Scientist: The target is an EthD domain-containing protein from Alphaproteobacteria: MSREDFVRHWLDVHVPMCHAVPGLRGYAVSAIVEQQSRPDVSVLPMGEFDGVAQVWFDSLEARAAAGASAEGKRWHADGGTIIGGIRMFVTKEYAVVPLSANRPRYKTLSVIKRRDGLTSEQFHHEWRDIHAPMAQAVPELRGFTLSEVVEEQFRADIAPFKLDGPVDGFTESWWDSPQSRARMVASDEGKAWFAHGSTFIGHIRSVLLEERVIVPVQASAAA

The starting nanobody, numbered sequentially along its chain, is: QVQLQESGGGLVQTGGSLRLSCKASGRKKRIVLEAWSRQAPGKQREFVASIRTVTGHAYYSGSVKGRFTVSRDNAKETVYLQMNDLKPEDSAVYYCAAIALTPDRKGPEFVVYWGRGTQVTVSS

Backbone model:
Amino acid sequence: MSREDFVRHWLDVHVPMCHAVPGLRGYAVSAIVEQQSRPDVSVLPMGEFDGVAQVWFDSLEARAAAGASAEGKRWHADGGTIIGGIRMFVTKEYAVVPLSANRPRYKTLSVIKRRDGLTSEQFHHEWRDIHAPMAQAVPELRGFTLSEVVEEQFRADIAPFKLDGPVDGFTESWWDSPQSRARMVASDEGKAWFAHGSTFIGHIRSVLLEERVIVPVQASAAA
Amino acid sequence: QVQLQESGGGLVQTGGSLRLSCKASGRKKRIVLEAWSRQAPGKQREFVASIRTVTGHAYYSGSVKGRFTVSRDNAKETVYLQMNDLKPEDSAVYYCAAIALTPDRKGPEFVVYWGRGTQVTVSS
Repeated sequence: MSREDFVRHWLDVHVPMCHAVPGLRGYAVSAIVEQQSRPDVSVLPMGEFDGVAQVWFDSLEARAAAGASAEGKRWHADGGTIIGGIRMFVTKEYAVVPLSANRPRYKTLSVIKRRDGLTSEQFHHEWRDIHAPMAQAVPELRGFTLSEVVEEQFRADIAPFKLDGPVDGFTESWWDSPQSRARMVASDEGKAWFAHGSTFIGHIRSVLLEERVIVPVQASAAA
Repeated sequence: QVQLQESGGGLVQTGGSLRLSCKASGRKKRIVLEAWSRQAPGKQREFVASIRTVTGHAYYSGSVKGRFTVSRDNAKETVYLQMNDLKPEDSAVYYCAAIALTPDRKGPEFVVYWGRGTQVTVSS
């Protein structure tokens, strides 16, 4: 299947099926615009991928119920007809720079593995308690979210693509344009932020995405 | 070194108001962000509000948005936190923090300074 055929089926057929899935609280899909690199942190070795899908539920139980439903099974099976390899993660999100209602469409997703020698506790302290608040000091940033990996999940019908794990988490940063991000990276504040990141991030893979929000995330009692 | 001193804490009834102040002193640094955090007993420190020093852009946690306002008096080098409609869950030690930008041999670097904290207690 060509990349164009995959994207057409994904957006025109697969994505609209979400509206029938019970308990779905949010849904966003993103196409990869470009790989992004930084010279001060090693690139996380992983296979290429064509897109990112994010789903929100109130709980793991709600997600399991959705997957067991007739509608969820149809959606899952359609994904199996077009997806050649997948990595799936359950995460817990922390919004550091909340997004406004006028949400920019560009974001950078970074896949993060901690430096050798750090415990999970040490990594999360540096990342969540020290690094994340610094995001509020950099220019141009429209939103910033951390996702801690709770578990990785697998499906029998789609093989996982290669990834030198374990993955410790993800970051999402939102930008008005790729040029807005470039200005942040070149700023003194951006340089300082990246320099701190290099002290606790061992490997990183970053992609610029164009995000499509299919079902806006509803405010939940848990938020 | 920058030193931060909080003041304005105390005991207040539910629904009441308090205004916290944080005065910066010591050697001048290029402070780019000033923030308020809080820590209740047995809990992790959590973000409350922040303000960028040059632009005045403010950020708020979801739990305080609409009730708390952060502001800065540049001449006095003082950041304020106006806390309205206080709830028992707002009880905590409130800390002032500042992020400064300093040169280093490897380029610009953030340095974070913390105050000693001020107790806020909201009674039922």

Colleague: All structures and outcomes here are computed, not measured, so real binding may differ.

Scientist: Would a mutant with S50N and L101N lose its grip on the target?

Colleague: Yes, its predicted grip loosens greatly, leaving no reliable pose. In the parent sequence, S50 in CDR2 hydrogen-bonds to target Q136, and L101 in CDR3 rests against target D188 and E189. Asparagine could upset either contact.

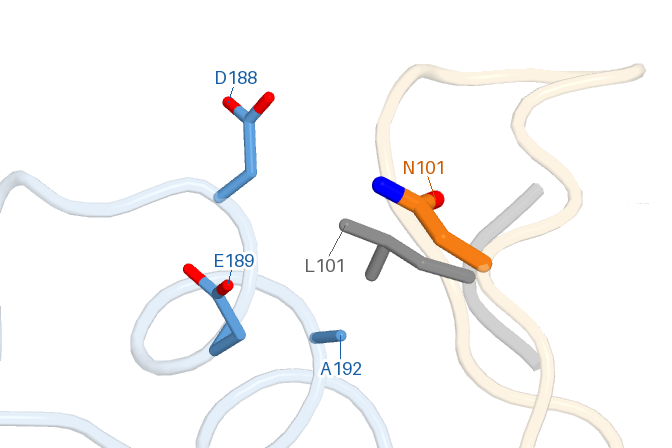
L101N overlaid on the parent's pose near target D188, E189 and A192, with the old side chain gray, the new one orange and target residues blue. These views use one predicted model apiece and draw its polar contacts as dashes; only those that persist from model to model count as bonds in the text.

Scientist: Should I99M with E109Y bind worse than the parent sequence?

Colleague: No, it is predicted to bind better, so both CDR3 changes carry forward. Methionine, like isoleucine, lies against target M134, while residue 109 only grazes target A192 either way. Flexible methionine may fit better, or removing glutamate may help near an acidic surface, but neither change is isolated.

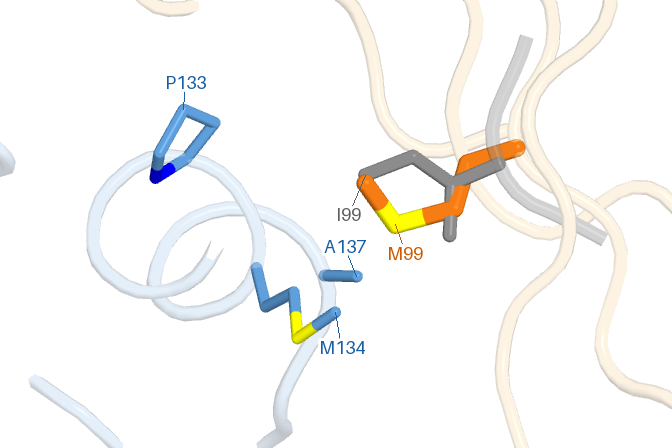
I99M beside target P133, M134 and A137.

Scientist: True or false: V32I with F110Y binds about as well as the new parent sequence.

Colleague: False; modelled binding is far worse, with no convincing placement. V32 in CDR1 only brushes target A137 and E189, whereas F110 in CDR3 nestles among target M134, A137, E189, A192 and W193. That largely nonpolar pocket may reject a hydroxyl, though the bulkier isoleucine could also contribute.

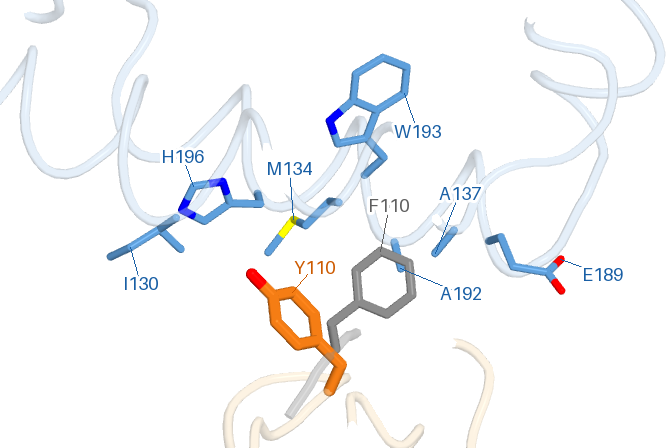
F110Y overlaid on the parent's pose among target M134, A137, A192 and W193.

Scientist: Do L33P and Y59F make the association less stable?

Colleague: Yes, much less stable in the prediction, and the pose is uncertain. L33 in CDR1 normally contacts target Q136 and A137, and Y59 in CDR2 contacts target V97 and Q136. Proline may distort the backbone, or the tyrosine hydroxyl may be missed.

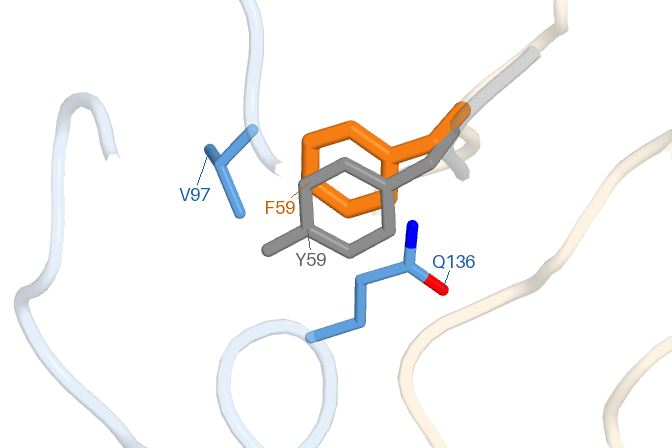
Y59F overlaid on the parent's pose beside target V97 and Q136.

Scientist: What's the verdict on L101A?

Colleague: Unfavourable, with far weaker predicted binding and no dependable pose. Leucine lies against target D188 and E189, probably covering the carbon portions of those acidic residues. Alanine seems too short to do that.

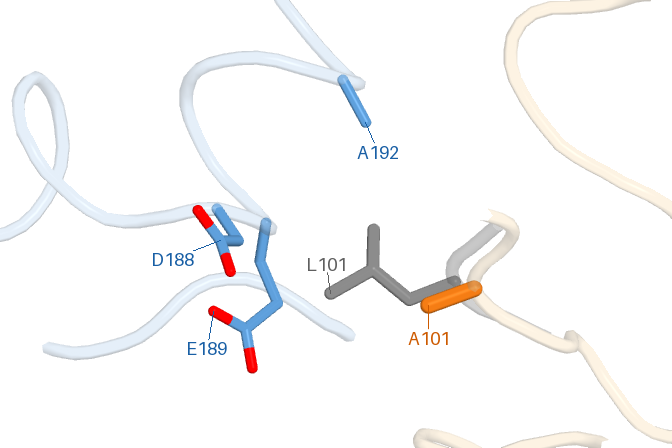
L101A overlaid on the parent's pose near target D188, E189 and A192.

Scientist: Would M99V with F110P loosen the binder's hold?

Colleague: Yes, the computed hold is much looser, with no clear docking. The parent's M99 and F110 both meet target M134. Valine shortens one side chain and proline removes the other's aromatic ring, so both could deplete the same hydrophobic cluster.

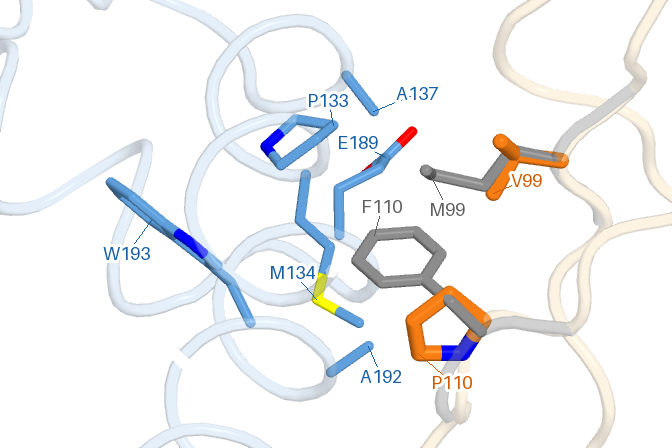
F110P and M99V overlaid on the parent's pose near target M134, A137 and W193.

Scientist: Should we expect F110E to bind worse than the parent sequence?

Colleague: Yes, far worse by prediction, without a trustworthy pose. Glutamate would put a negative charge where phenylalanine meets target M134 and W193, close to the target's acidic E189. Burying it there is probably costly.

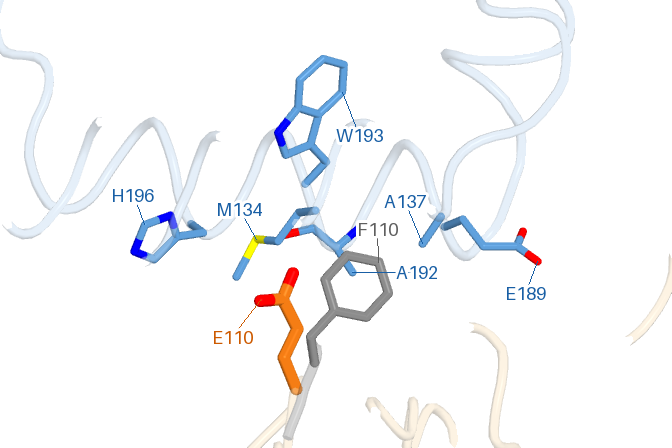
F110E overlaid on the parent's pose among target M134, E189 and W193.

Scientist: Suppose I claim that R30K leaves binding about equal. True or false?

Colleague: False; the mutant is predicted to bind far worse. R30 in CDR1 forms salt bridges with target D188 and E189, while lysine only skims E189. Positive charge alone appears insufficient, perhaps because arginine's longer reach and broad guanidinium group are needed.

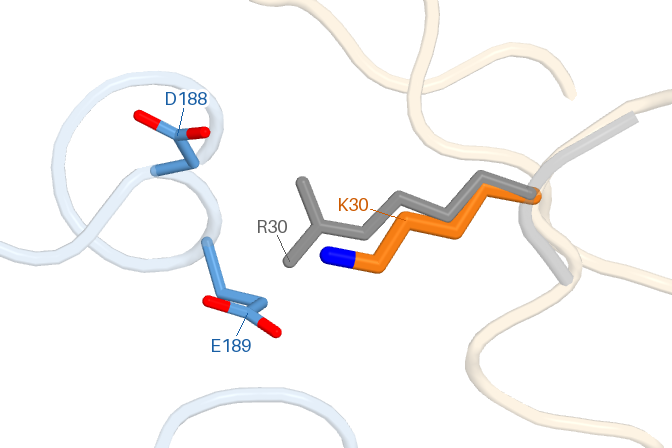
R30K beside target D188 and E189.

Scientist: Do L33F and R52M destabilize the complex?

Colleague: Yes, predicted stability drops sharply, and no firm pose emerges. The parent's L33 touches target Q136 and A137, and R52 in CDR2 also leans on Q136. Phenylalanine may crowd this patch, or methionine may be a poor substitute for polar arginine.

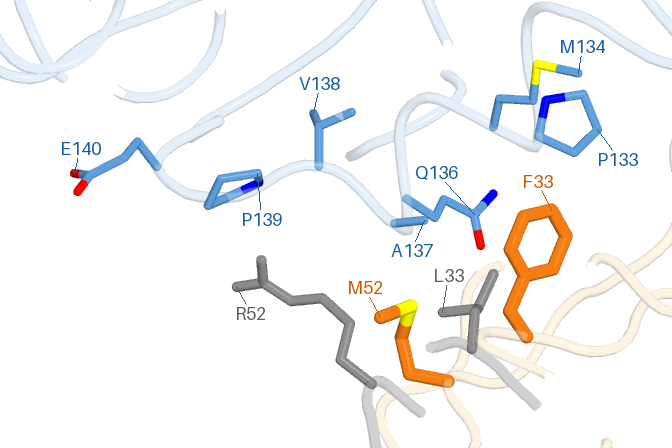
R52M and L33F near target Q136, A137, P139 and E140.

Scientist: What's the verdict on F110P alone?

Colleague: Unfavourable: computed binding is far weaker, with the placement unresolved. Proline probably cannot fill the pocket around target M134, A192 and W193, and it may bend CDR3. This change is damaging even with the binder's M99 intact.

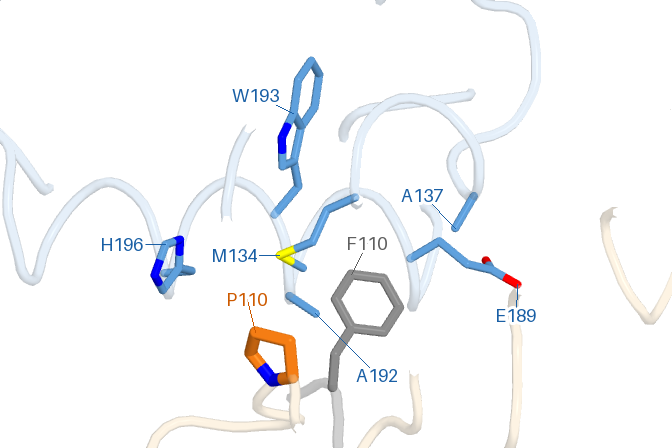
F110P among target M134, A137, A192 and W193.

Scientist: Would an S50G mutant lose grip?

Colleague: Yes, its modelled grip weakens greatly. Glycine loses serine's hydrogen bond to target Q136 and makes no lasting contact. The binder also shifts, separating its R30 from target D188, its framework F47 from target Q136, and its Y59 from target V97. The small hydroxyl may help align the whole interface.

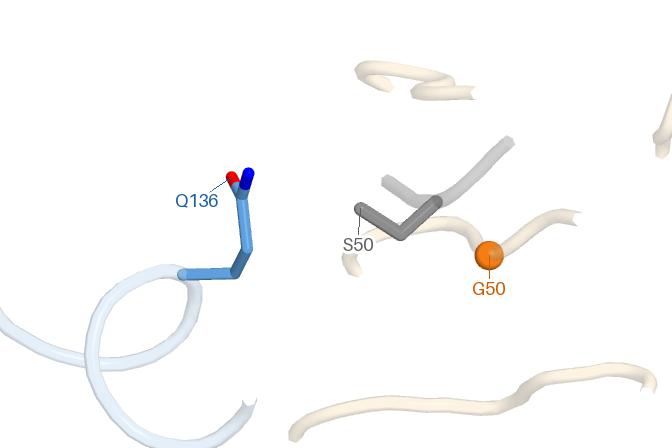
S50G beside target Q136.

Scientist: In deciding what to keep, should we expect worse binding from R52W with Y59R?

Colleague: Yes, far worse than the parent sequence in the prediction, with no credible pose. Both original residues contact target Q136, and Y59 also reaches target V97. Tryptophan may be too bulky, or arginine may fail to replace tyrosine's flat packing surface.

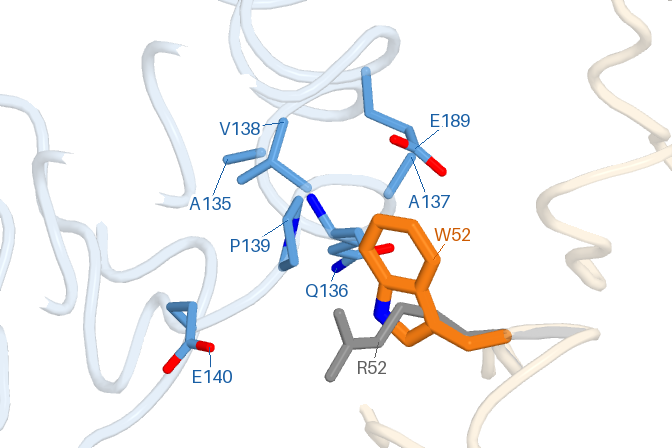
R52W overlaid on the parent's pose near target Q136, P139 and E140.

Scientist: True or false: Y109R and the parent sequence bind about equally.

Colleague: False; the mutant is predicted to bind better and becomes the parent sequence. Tyrosine scarcely reaches target A192, whereas arginine settles against target A195. The binder's R30 loses its salt bridge to target E189 but keeps the one to D188. The new packing, perhaps helped by positive charge, seems to outweigh that loss.

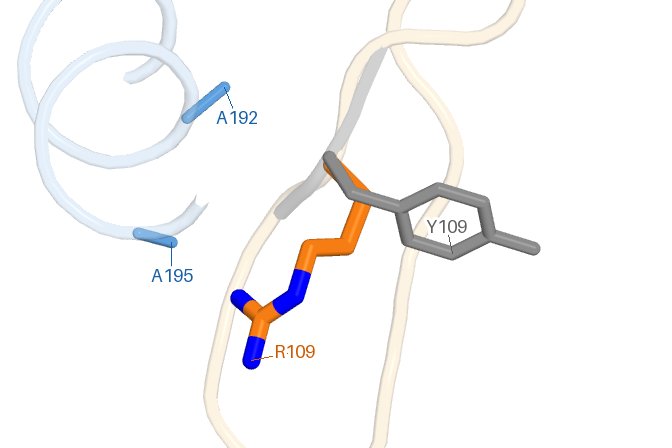
Y109R beside target A192 and A195.

Scientist: Is the association less stable with M99V and L101M?

Colleague: Yes, it is computed to be much less stable. V99 loses methionine's contact with target M134, although M101 still meets target D188 and E189. The binder moves, and its R30 no longer pairs with D188. Lost reach at 99 is a plausible cause, but L101M may share responsibility.

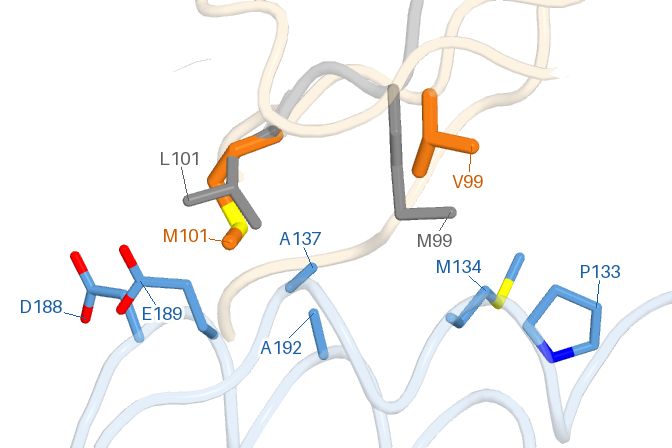
L101M and M99V near target M134, D188 and E189.

Scientist: What's the verdict on P108D?

Colleague: Unfavourable, with much weaker expected binding and no settled pose. P108 in CDR3 sits against target D188 and K191. Aspartate might pair with the lysine, but repulsion from D188 or the loss of proline's rigidity may matter more.

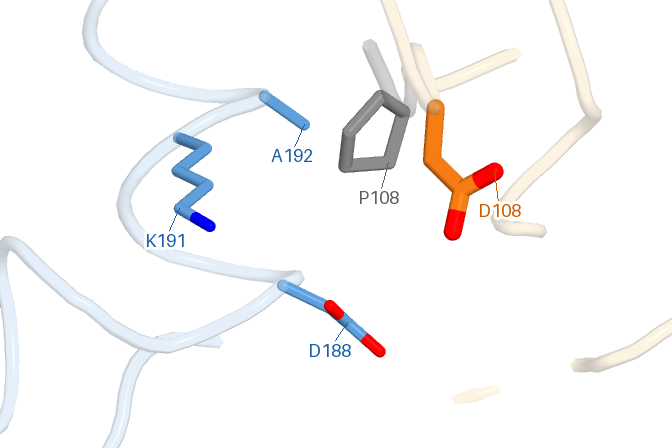
P108D beside target D188, K191 and A192.

Scientist: Would L101G loosen the grip?

Colleague: Yes, the predicted grip is far looser, and the binder has no well-defined position. Glycine removes the side chain that meets target D188 and E189 and may make CDR3 more flexible. As with alanine, the likely problem is too little bulk.

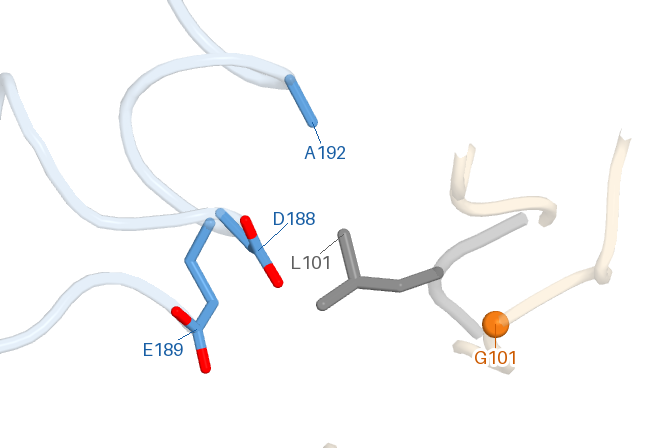
L101G overlaid on the parent's pose near target D188, E189 and A192.

Scientist: Which design is best overall?

Colleague: The one carrying I99M and E109R, the latter reached through tyrosine. It is predicted to bind far better than the start, with moderate confidence in its interface. Its sequence is: QVQLQESGGGLVQTGGSLRLSCKASGRKKRIVLEAWSRQAPGKQREFVASIRTVTGHAYYSGSVKGRFTVSRDNAKETVYLQMNDLKPEDSAVYYCAAMALTPDRKGPRFVVYWGRGTQVTVSS

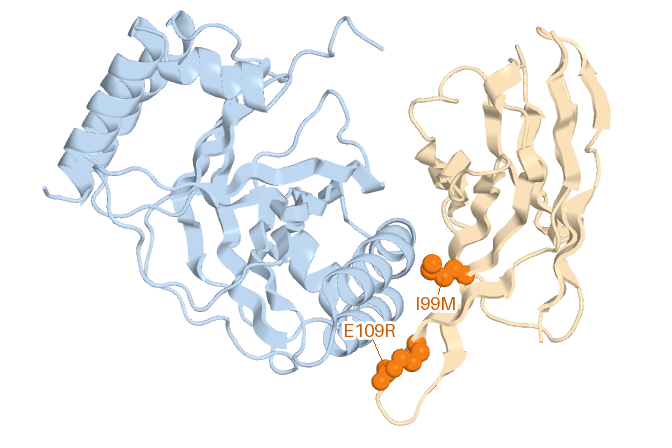
The whole final complex, with the target pale blue, the binder pale orange and side chains that differ from the start as orange spheres.

Scientist: What does this target want from a binder?

Colleague: The predictions favor hydrophobic CDR3 packing against the target's helices. That means phenylalanine at binder position 110, in the pocket around target M134 and W193, with methionine at 99 beside it. Leucine at 101 and proline at 108 cover the stretch around target D188, and arginine at 109 reaches target A195.

They also favor two polar anchors: binder R30 pairing with target D188, and binder S50 hydrogen-bonding to target Q136, which the binder's L33, F47 and Y59 surround.

Single changes argue against lysine at 30, glycine at 50, alanine or glycine at 101, aspartate at 108, and glutamate or proline at 110. Valine at 99, tyrosine at 110 and the replacements at 32, 33, 52 and 59 appear only in pairs that fare poorly, so their individual predicted costs remain uncertain.